# Changing an antibody's side chains against Arabidopsis POT1C

The starting design is an antibody Fv modelled against Protection of telomeres protein 1c (POT1C) from Arabidopsis thaliana. It sits with heavy CDR3 across a patch of aromatic and polar side chains, while the light chain adds contacts from its loops and framework.

Target sequence: MAKKRDSPKLIKIKDAIKLINQEVSLIGIVLEQREPKQCRNNDWICTLRIIDDTYPSPGLTVNVYSRTLEQLPQIKNHDDMILFTRIKMQTFDSGKRVNAACSRWVSSFALFEGEDLILHADEDTSAVFVWDGTDAPPASILAK

Starting design: VH: QLQLQESGPGLVKPSETLSLTCTVSGDSISSSSYYWGWIRQPPGKGLEWIGEIYHSGSTLYNPSLKSRVTISVDTSKNQFSLKLSSVTAADTAVYYCARETTFNEWSSDYWFDYWGQGTLVTVSS VL: SYVLTQPPSVSVAPGQTARITCGGNNIGYKSVHWYQQPPGQAPVVVVWYAEDRPSGIPERFSGSNSGNTATLTISRVEAGDEAVYYCQVWDESSDHYVFGGGTKLTVL

The two are predicted to dock like this:
Amino acid sequence: MAKKRDSPKLIKIKDAIKLINQEVSLIGIVLEQREPKQCRNNDWICTLRIIDDTYPSPGLTVNVYSRTLEQLPQIKNHDDMILFTRIKMQTFDSGKRVNAACSRWVSSFALFEGEDLILHADEDTSAVFVWDGTDAPPASILAK
Amino acid sequence: QLQLQESGPGLVKPSETLSLTCTVSGDSISSSSYYWGWIRQPPGKGLEWIGEIYHSGSTLYNPSLKSRVTISVDTSKNQFSLKLSSVTAADTAVYYCARETTFNEWSSDYWFDYWGQGTLVTVSS
Amino acid sequence: SYVLTQPPSVSVAPGQTARITCGGNNIGYKSVHWYQQPPGQAPVVVVWYAEDRPSGIPERFSGSNSGNTATLTISRVEAGDEAVYYCQVWDESSDHYVFGGGTKLTVL
């Protein structure tokens, strides 16, 4: 019987931007989604800009990759929230910019309207949750 | 600091082979993160992609040139090269070498982020 | 093979907005890259992913694409923006890069 990993610890965007080449899990408010594009290898990309209370400007750019257009995050409302699991912090533009990549192989995301997922922004949220990239967020995150 | 420098004869006779080398300094050509490409520009005209090579030797070529093009890599000298056979006056151009970012499990797009200065090759009797 | 069509030239007055178009079948679904080539110099990428800018490129440079048209927009044009601008996409049907014919921006 294989034991699932402990839930990844959520960190704040201000701390994530310091963890280059590391996988992080974080939550943010989606300020912007660029139109999806098809990549050279036939994958799809959309680019999100997300913020949290520690990094309200300029925000963190997250490139989200999927196999099909329908698998990309479908942002419905301004201020929708997104939870990313195991996204990789990267430098971009010869090291001049920091962004993150949401891999279709390693990462996952869950998109929520604001009332569905609320976290205390000023607390270390080391509460453990287990999430394997399924559609449903852990109950402990929803209960806050 | 990354630099790419084209070198080779500036004059080639028709029907002969054009041969250029790009010397890479400030980065390793063996990096799995990059492809290495050749792009040309006839005087007063637009850019034309010739082809590219990965450090393993794997290549892709522009279909319009494929029968005449060979791109090769020498990782020990940190260089890659272009040979274009059976040249005519239409092959007169400034030839650029360039680095191309590649995809990995964390990225699926490509672009040319560094270019050499270019070298003019004239095909003339 | 895939064809990209650009106007040969665009003229704008200083301080105005230049729009440089790149036409291609279903280009709205493609990642489009834009390159700036000042006179006598090698090209430099100014927009990637159709909409993103490398650091060091002013925010007044922006890109968009939808349907069959990609557009590079340069607001508050300056004399230093005079260059030839090329769009670029990947042609999946024959596995090669295609550049547009280039658009010369003149600032009058």

Numbering runs sequentially along each chain. Antibody residues are marked heavy or light, and all others belong to the target. At the start, target R40 forms salt bridges with heavy E52 and E100 and lies against heavy Y110 and light W90. Heavy W106 nestles by target K88 and A101, while light W48 covers target F92.

All structures and outcomes here come from computer predictions of the interface, with nothing measured at the bench. Each variant is compared with its parent, the best design so far.

1. What happens with L to W at heavy position 60, where the CDR2 leucine only grazes target R40? The variant ranks about level with the parent and is set aside. Tryptophan also just brushes R40, so the extra bulk seems to find little to rest on.

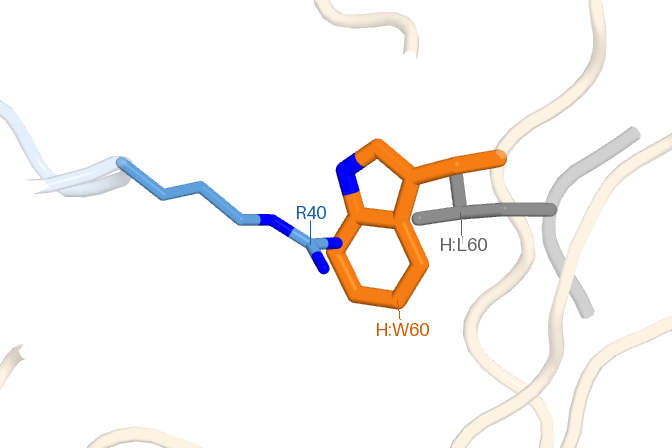
L to W at heavy position 60 near target R40, with the old side chain gray, the new one orange and the target blue. Each close-up shows one of several predicted models, with close polar atoms joined by dashes; the description keeps to bonds found in a majority of the models.

2. Does P to E at light position 54 matter, given that this CDR2 proline skims target D93 and R97? The change is predicted to be neutral, and proline stays. Glutamate finds no lasting partner. Heavy CDR3 trades some contacts, reaching target F92, Y65 and Q90 while leaving E23 and I87.

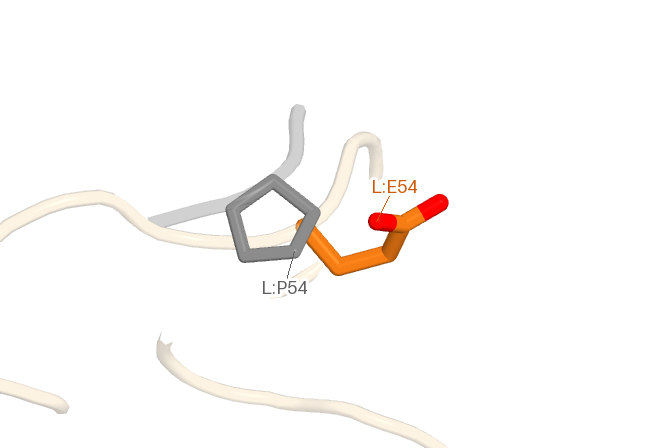
P to E at light position 54, with the old antibody laid onto the new pose.

3. How about L to H at heavy position 60, again replacing the leucine at the edge of target R40? This variant ranks far better and becomes the parent. Histidine makes only glancing contact with R40, while heavy F103 settles on target F92 and heavy N104 meets Y65 and Q90. A compact polar ring may suit the charged surroundings better than leucine or tryptophan. Still, the previous variant rearranges similarly without benefit, so the contacts leave the gain largely unexplained.

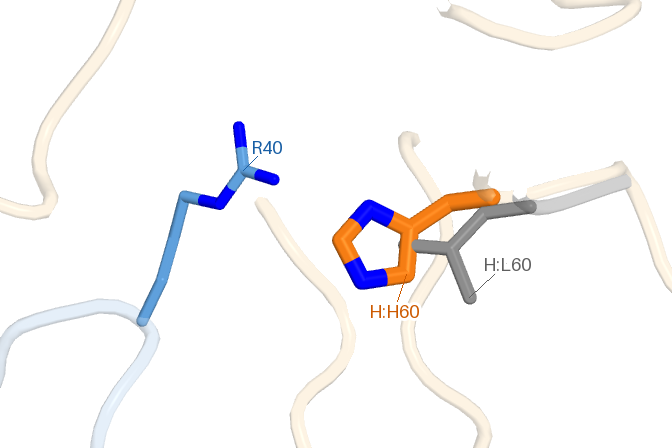
L to H at heavy position 60, beside target R40.

4. What does W to F at light position 48 do to the framework site that covers target F92 and D93? It is predicted to be harmless but no help, so tryptophan remains. Phenylalanine keeps F92 and lets go of D93, suggesting that a smaller ring supplies the packing that matters.

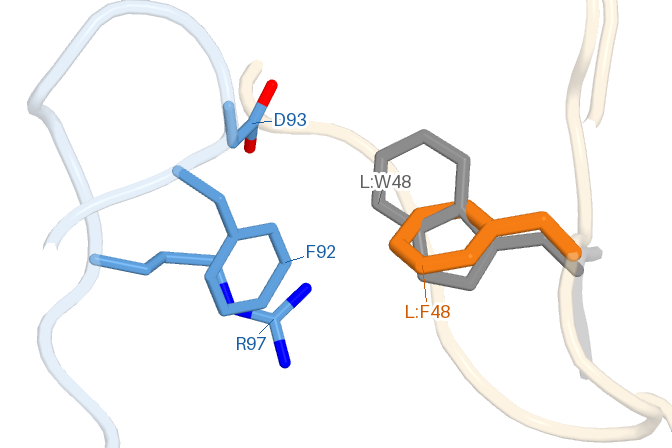
W to F at light position 48, with target F92, D93 and R97.

5. And W to H at light position 48, replacing that same ring on target F92 and D93? This change is expected to reduce affinity greatly and is dropped. Histidine leaves both partners and merely grazes R34. The antibody shifts, and heavy F103 moves from target F92 to N41 and W105. Histidine is probably too small and polar to hold F92 as tryptophan and phenylalanine do.

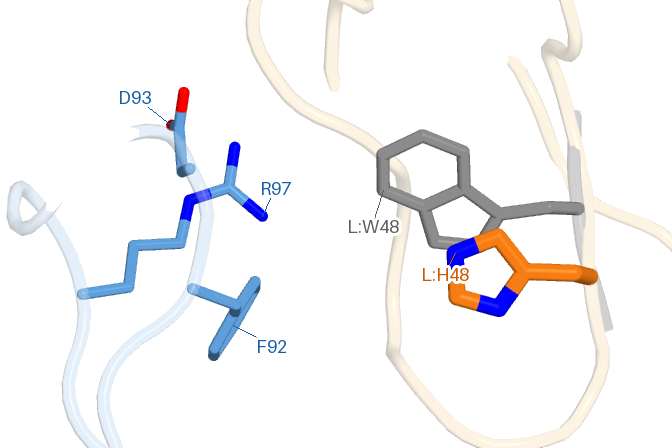
W to H at light position 48, with target F92, D93 and R97.

6. Where does W to Y at light position 48 land, starting from the same contacts with target F92 and D93? It ranks better and is carried forward. Like phenylalanine, tyrosine rests on F92, and the salt bridge from light D52 to target R97 disappears. Its hydroxyl may suit the polar rim of this patch, although no new contact in this model accounts for the advantage.

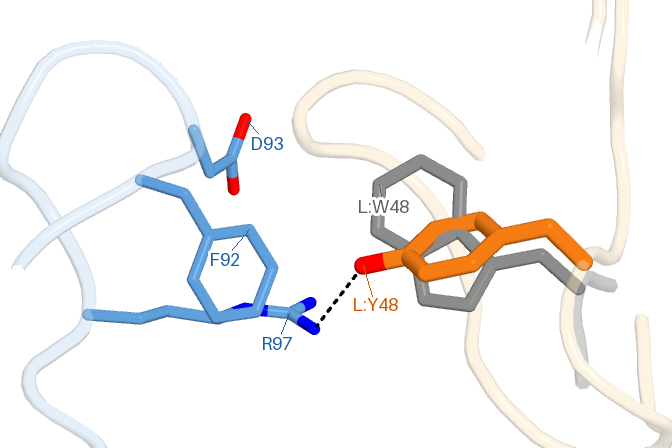
W to Y at light position 48, with target F92, D93 and R97.

7. What follows from pairing Y to Q at light position 29 with S to F at light position 55? The tyrosine leans on target W44 and shares a backbone hydrogen bond with Q38, while the serine's backbone bonds to D93. The pair ranks far worse, and the parent stands. Glutamine keeps the backbone bond but loses W44, and phenylalanine lies against S94 instead of bonding to D93. The pose shifts, breaking a hydrogen bond that heavy H60 makes to target R40 in the parent. Lost aromatic packing or added bulk could be responsible.

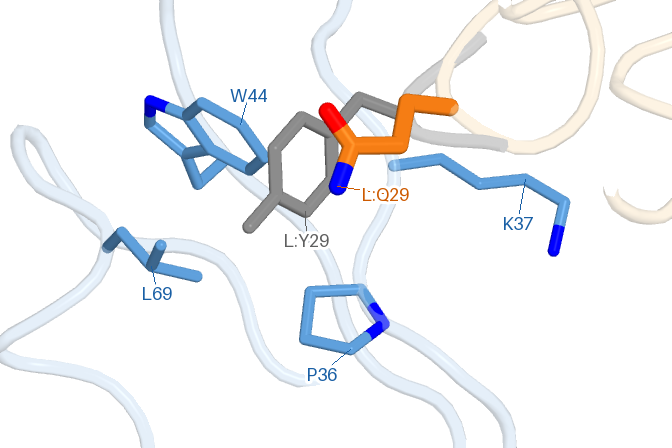
Y to Q at light position 29, with target P36, K37, W44 and L69.

8. What about S to Y at heavy position 107 together with R to Y at light position 53? The serine touches target Y65, and the arginine's backbone bonds to R97. The combination is predicted to be very harmful and is discarded. Both contacts survive, and light Y53 adds packing on target P58 and R97 and a hydrogen bond to the P58 backbone. Yet the antibody moves, pulling heavy F103 off target F92 and Q90. Accommodating either larger ring may cost more than the new contacts return.

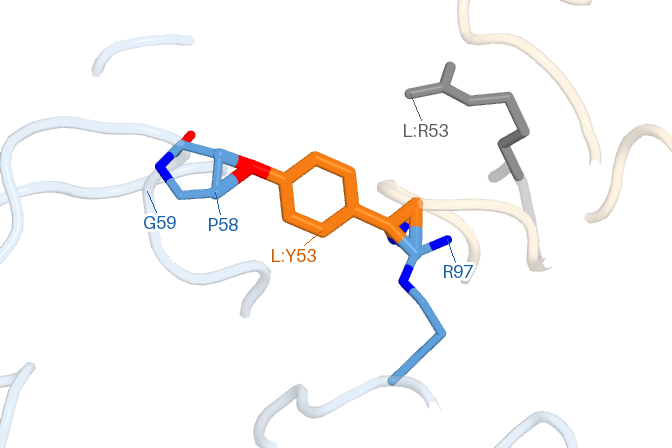
R to Y at light position 53, with target P58, G59 and R97 and the old antibody laid onto the new pose.

9. How does E to T at light position 92 fare, where the CDR3 glutamate lies against target R40? Predicted affinity hardly moves, and the parent is kept. Threonine lies against R40 too, so a negative charge here appears dispensable.

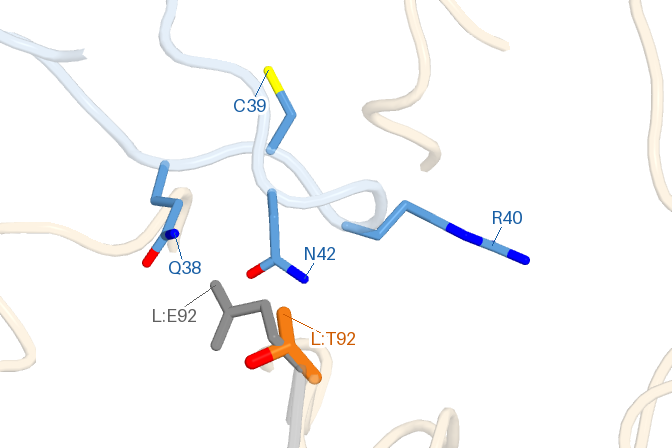
E to T at light position 92, with target Q38, C39, R40 and N42.

10. What comes of S to E at heavy position 108, a CDR3 serine in faint contact with target C39, R40 and N41? The ranking is essentially unchanged, so serine stays. Glutamate touches N41 and makes a backbone-to-backbone bond with R40. Its charge finds no salt bridge, which may be why it adds little.

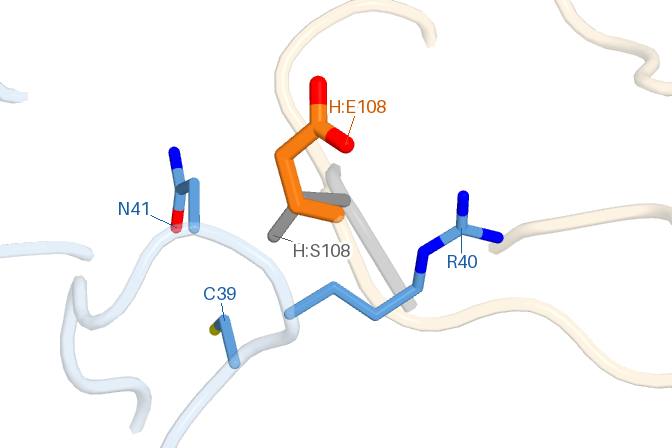
S to E at heavy position 108, with target C39, R40 and N41.

11. What if A to S at light position 50 accompanies E to S at light position 92? The alanine brushes target K37, and the glutamate rests on R40. Together the changes are expected to enhance affinity, making this the new parent. Light S50 still only brushes K37, but light S92 hydrogen-bonds to target N42, and heavy D109 bonds to the R40 backbone. A small hydroxyl side chain may fit this target loop well, though neither change is tested alone.

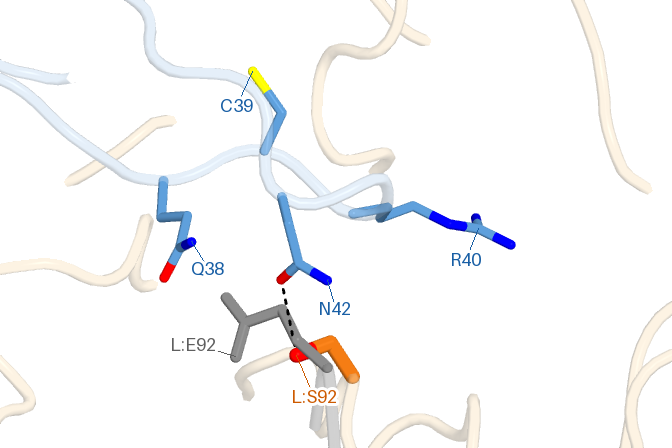
E to S at light position 92, with target Q38, C39, R40 and N42.

12. Does D to E at heavy position 109 make a difference, when the aspartate touches target R40 and bonds to its backbone? The variant ranks alongside the parent and is not kept. The longer acid lies on C39 instead, and heavy F103 regains a backbone bond to target Q90. Gains and losses plausibly cancel.

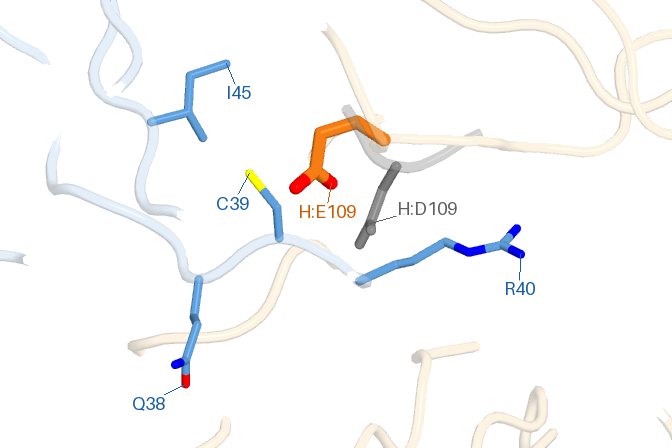
D to E at heavy position 109, with target Q38, C39, R40 and I45.

13. What results from Y to W at heavy position 35 plus Y to D at light position 49? The heavy tyrosine skims target R40, while the light one contacts R34, K37 and I45 and hydrogen-bonds to T47. The pair is predicted to be harmless, without displacing the parent. Tryptophan remains at the fringe of R40, and aspartate forms a salt bridge with K37. That charge pairing may offset the lost ring.

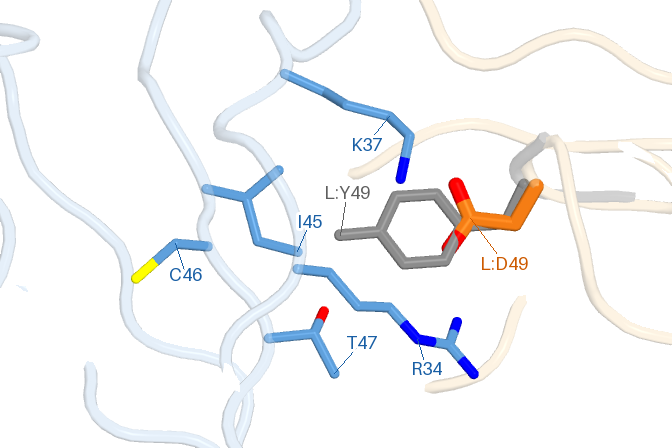
Y to D at light position 49, with target R34, K37, I45, C46 and T47.

14. What is the effect of R to A at light position 53, whose backbone bonds to target R97? Affinity is expected to stay about the same, and arginine is retained. Alanine makes the same bond, which suggests that the long side chain contributes little.

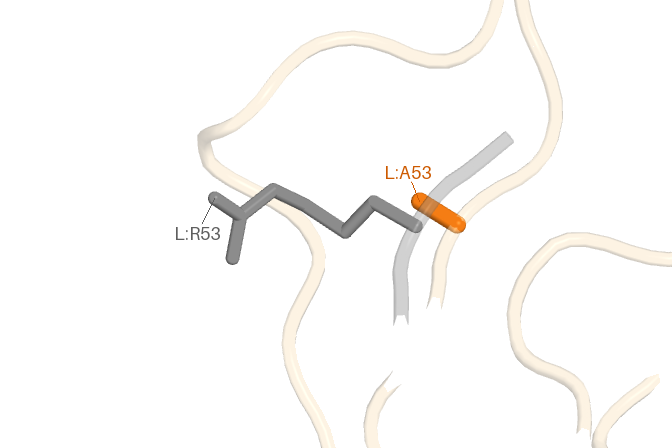
R to A at light position 53.

The best design is variant 11, which ranks far better than the start and has a confidently predicted interface. It carries L to H at heavy position 60, W to Y at light position 48, A to S at light position 50 and E to S at light position 92.

Final design: VH: QLQLQESGPGLVKPSETLSLTCTVSGDSISSSSYYWGWIRQPPGKGLEWIGEIYHSGSTHYNPSLKSRVTISVDTSKNQFSLKLSSVTAADTAVYYCARETTFNEWSSDYWFDYWGQGTLVTVSS VL: SYVLTQPPSVSVAPGQTARITCGGNNIGYKSVHWYQQPPGQAPVVVVYYSEDRPSGIPERFSGSNSGNTATLTISRVEAGDEAVYYCQVWDSSSDHYVFGGGTKLTVL

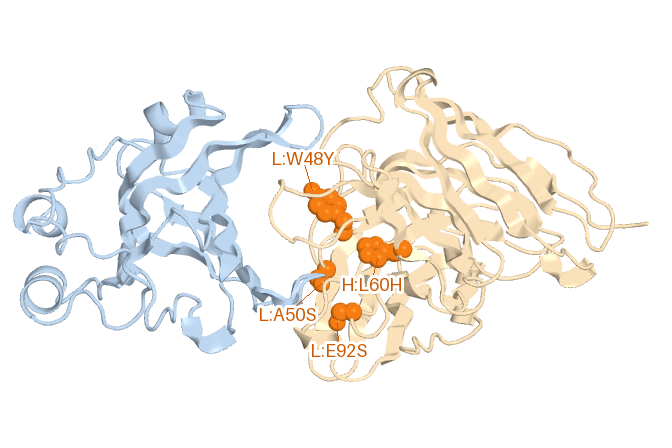
The final complex, with the target pale blue, the antibody pale orange and side chains that differ from the start as orange spheres.

For this target, the predictions favor surrounding R40 with acidic, aromatic and polar groups: heavy E52 for a salt bridge, heavy Y110 and light W90 for packing, and histidine over leucine or tryptophan at heavy position 60. Target F92 calls for a largely hydrophobic ring at light position 48, preferably tyrosine, which also hydrogen-bonds to R97 in the final model. Heavy F103 joins it on F92, while heavy N104, E105 and W106 cover the patch around target Y65, K88 and Q90.

Serines at light positions 50 and 92 are favored as a pair, while glutamate at light position 54 or heavy position 108 brings no predicted gain. The models argue against histidine at light position 48, glutamine at light 29 combined with phenylalanine at light 55, and paired tyrosines at heavy 107 and light 53. Each shifts the pose and draws heavy F103 away from target F92, so preserving the overall fit appears to matter more than adding local contacts.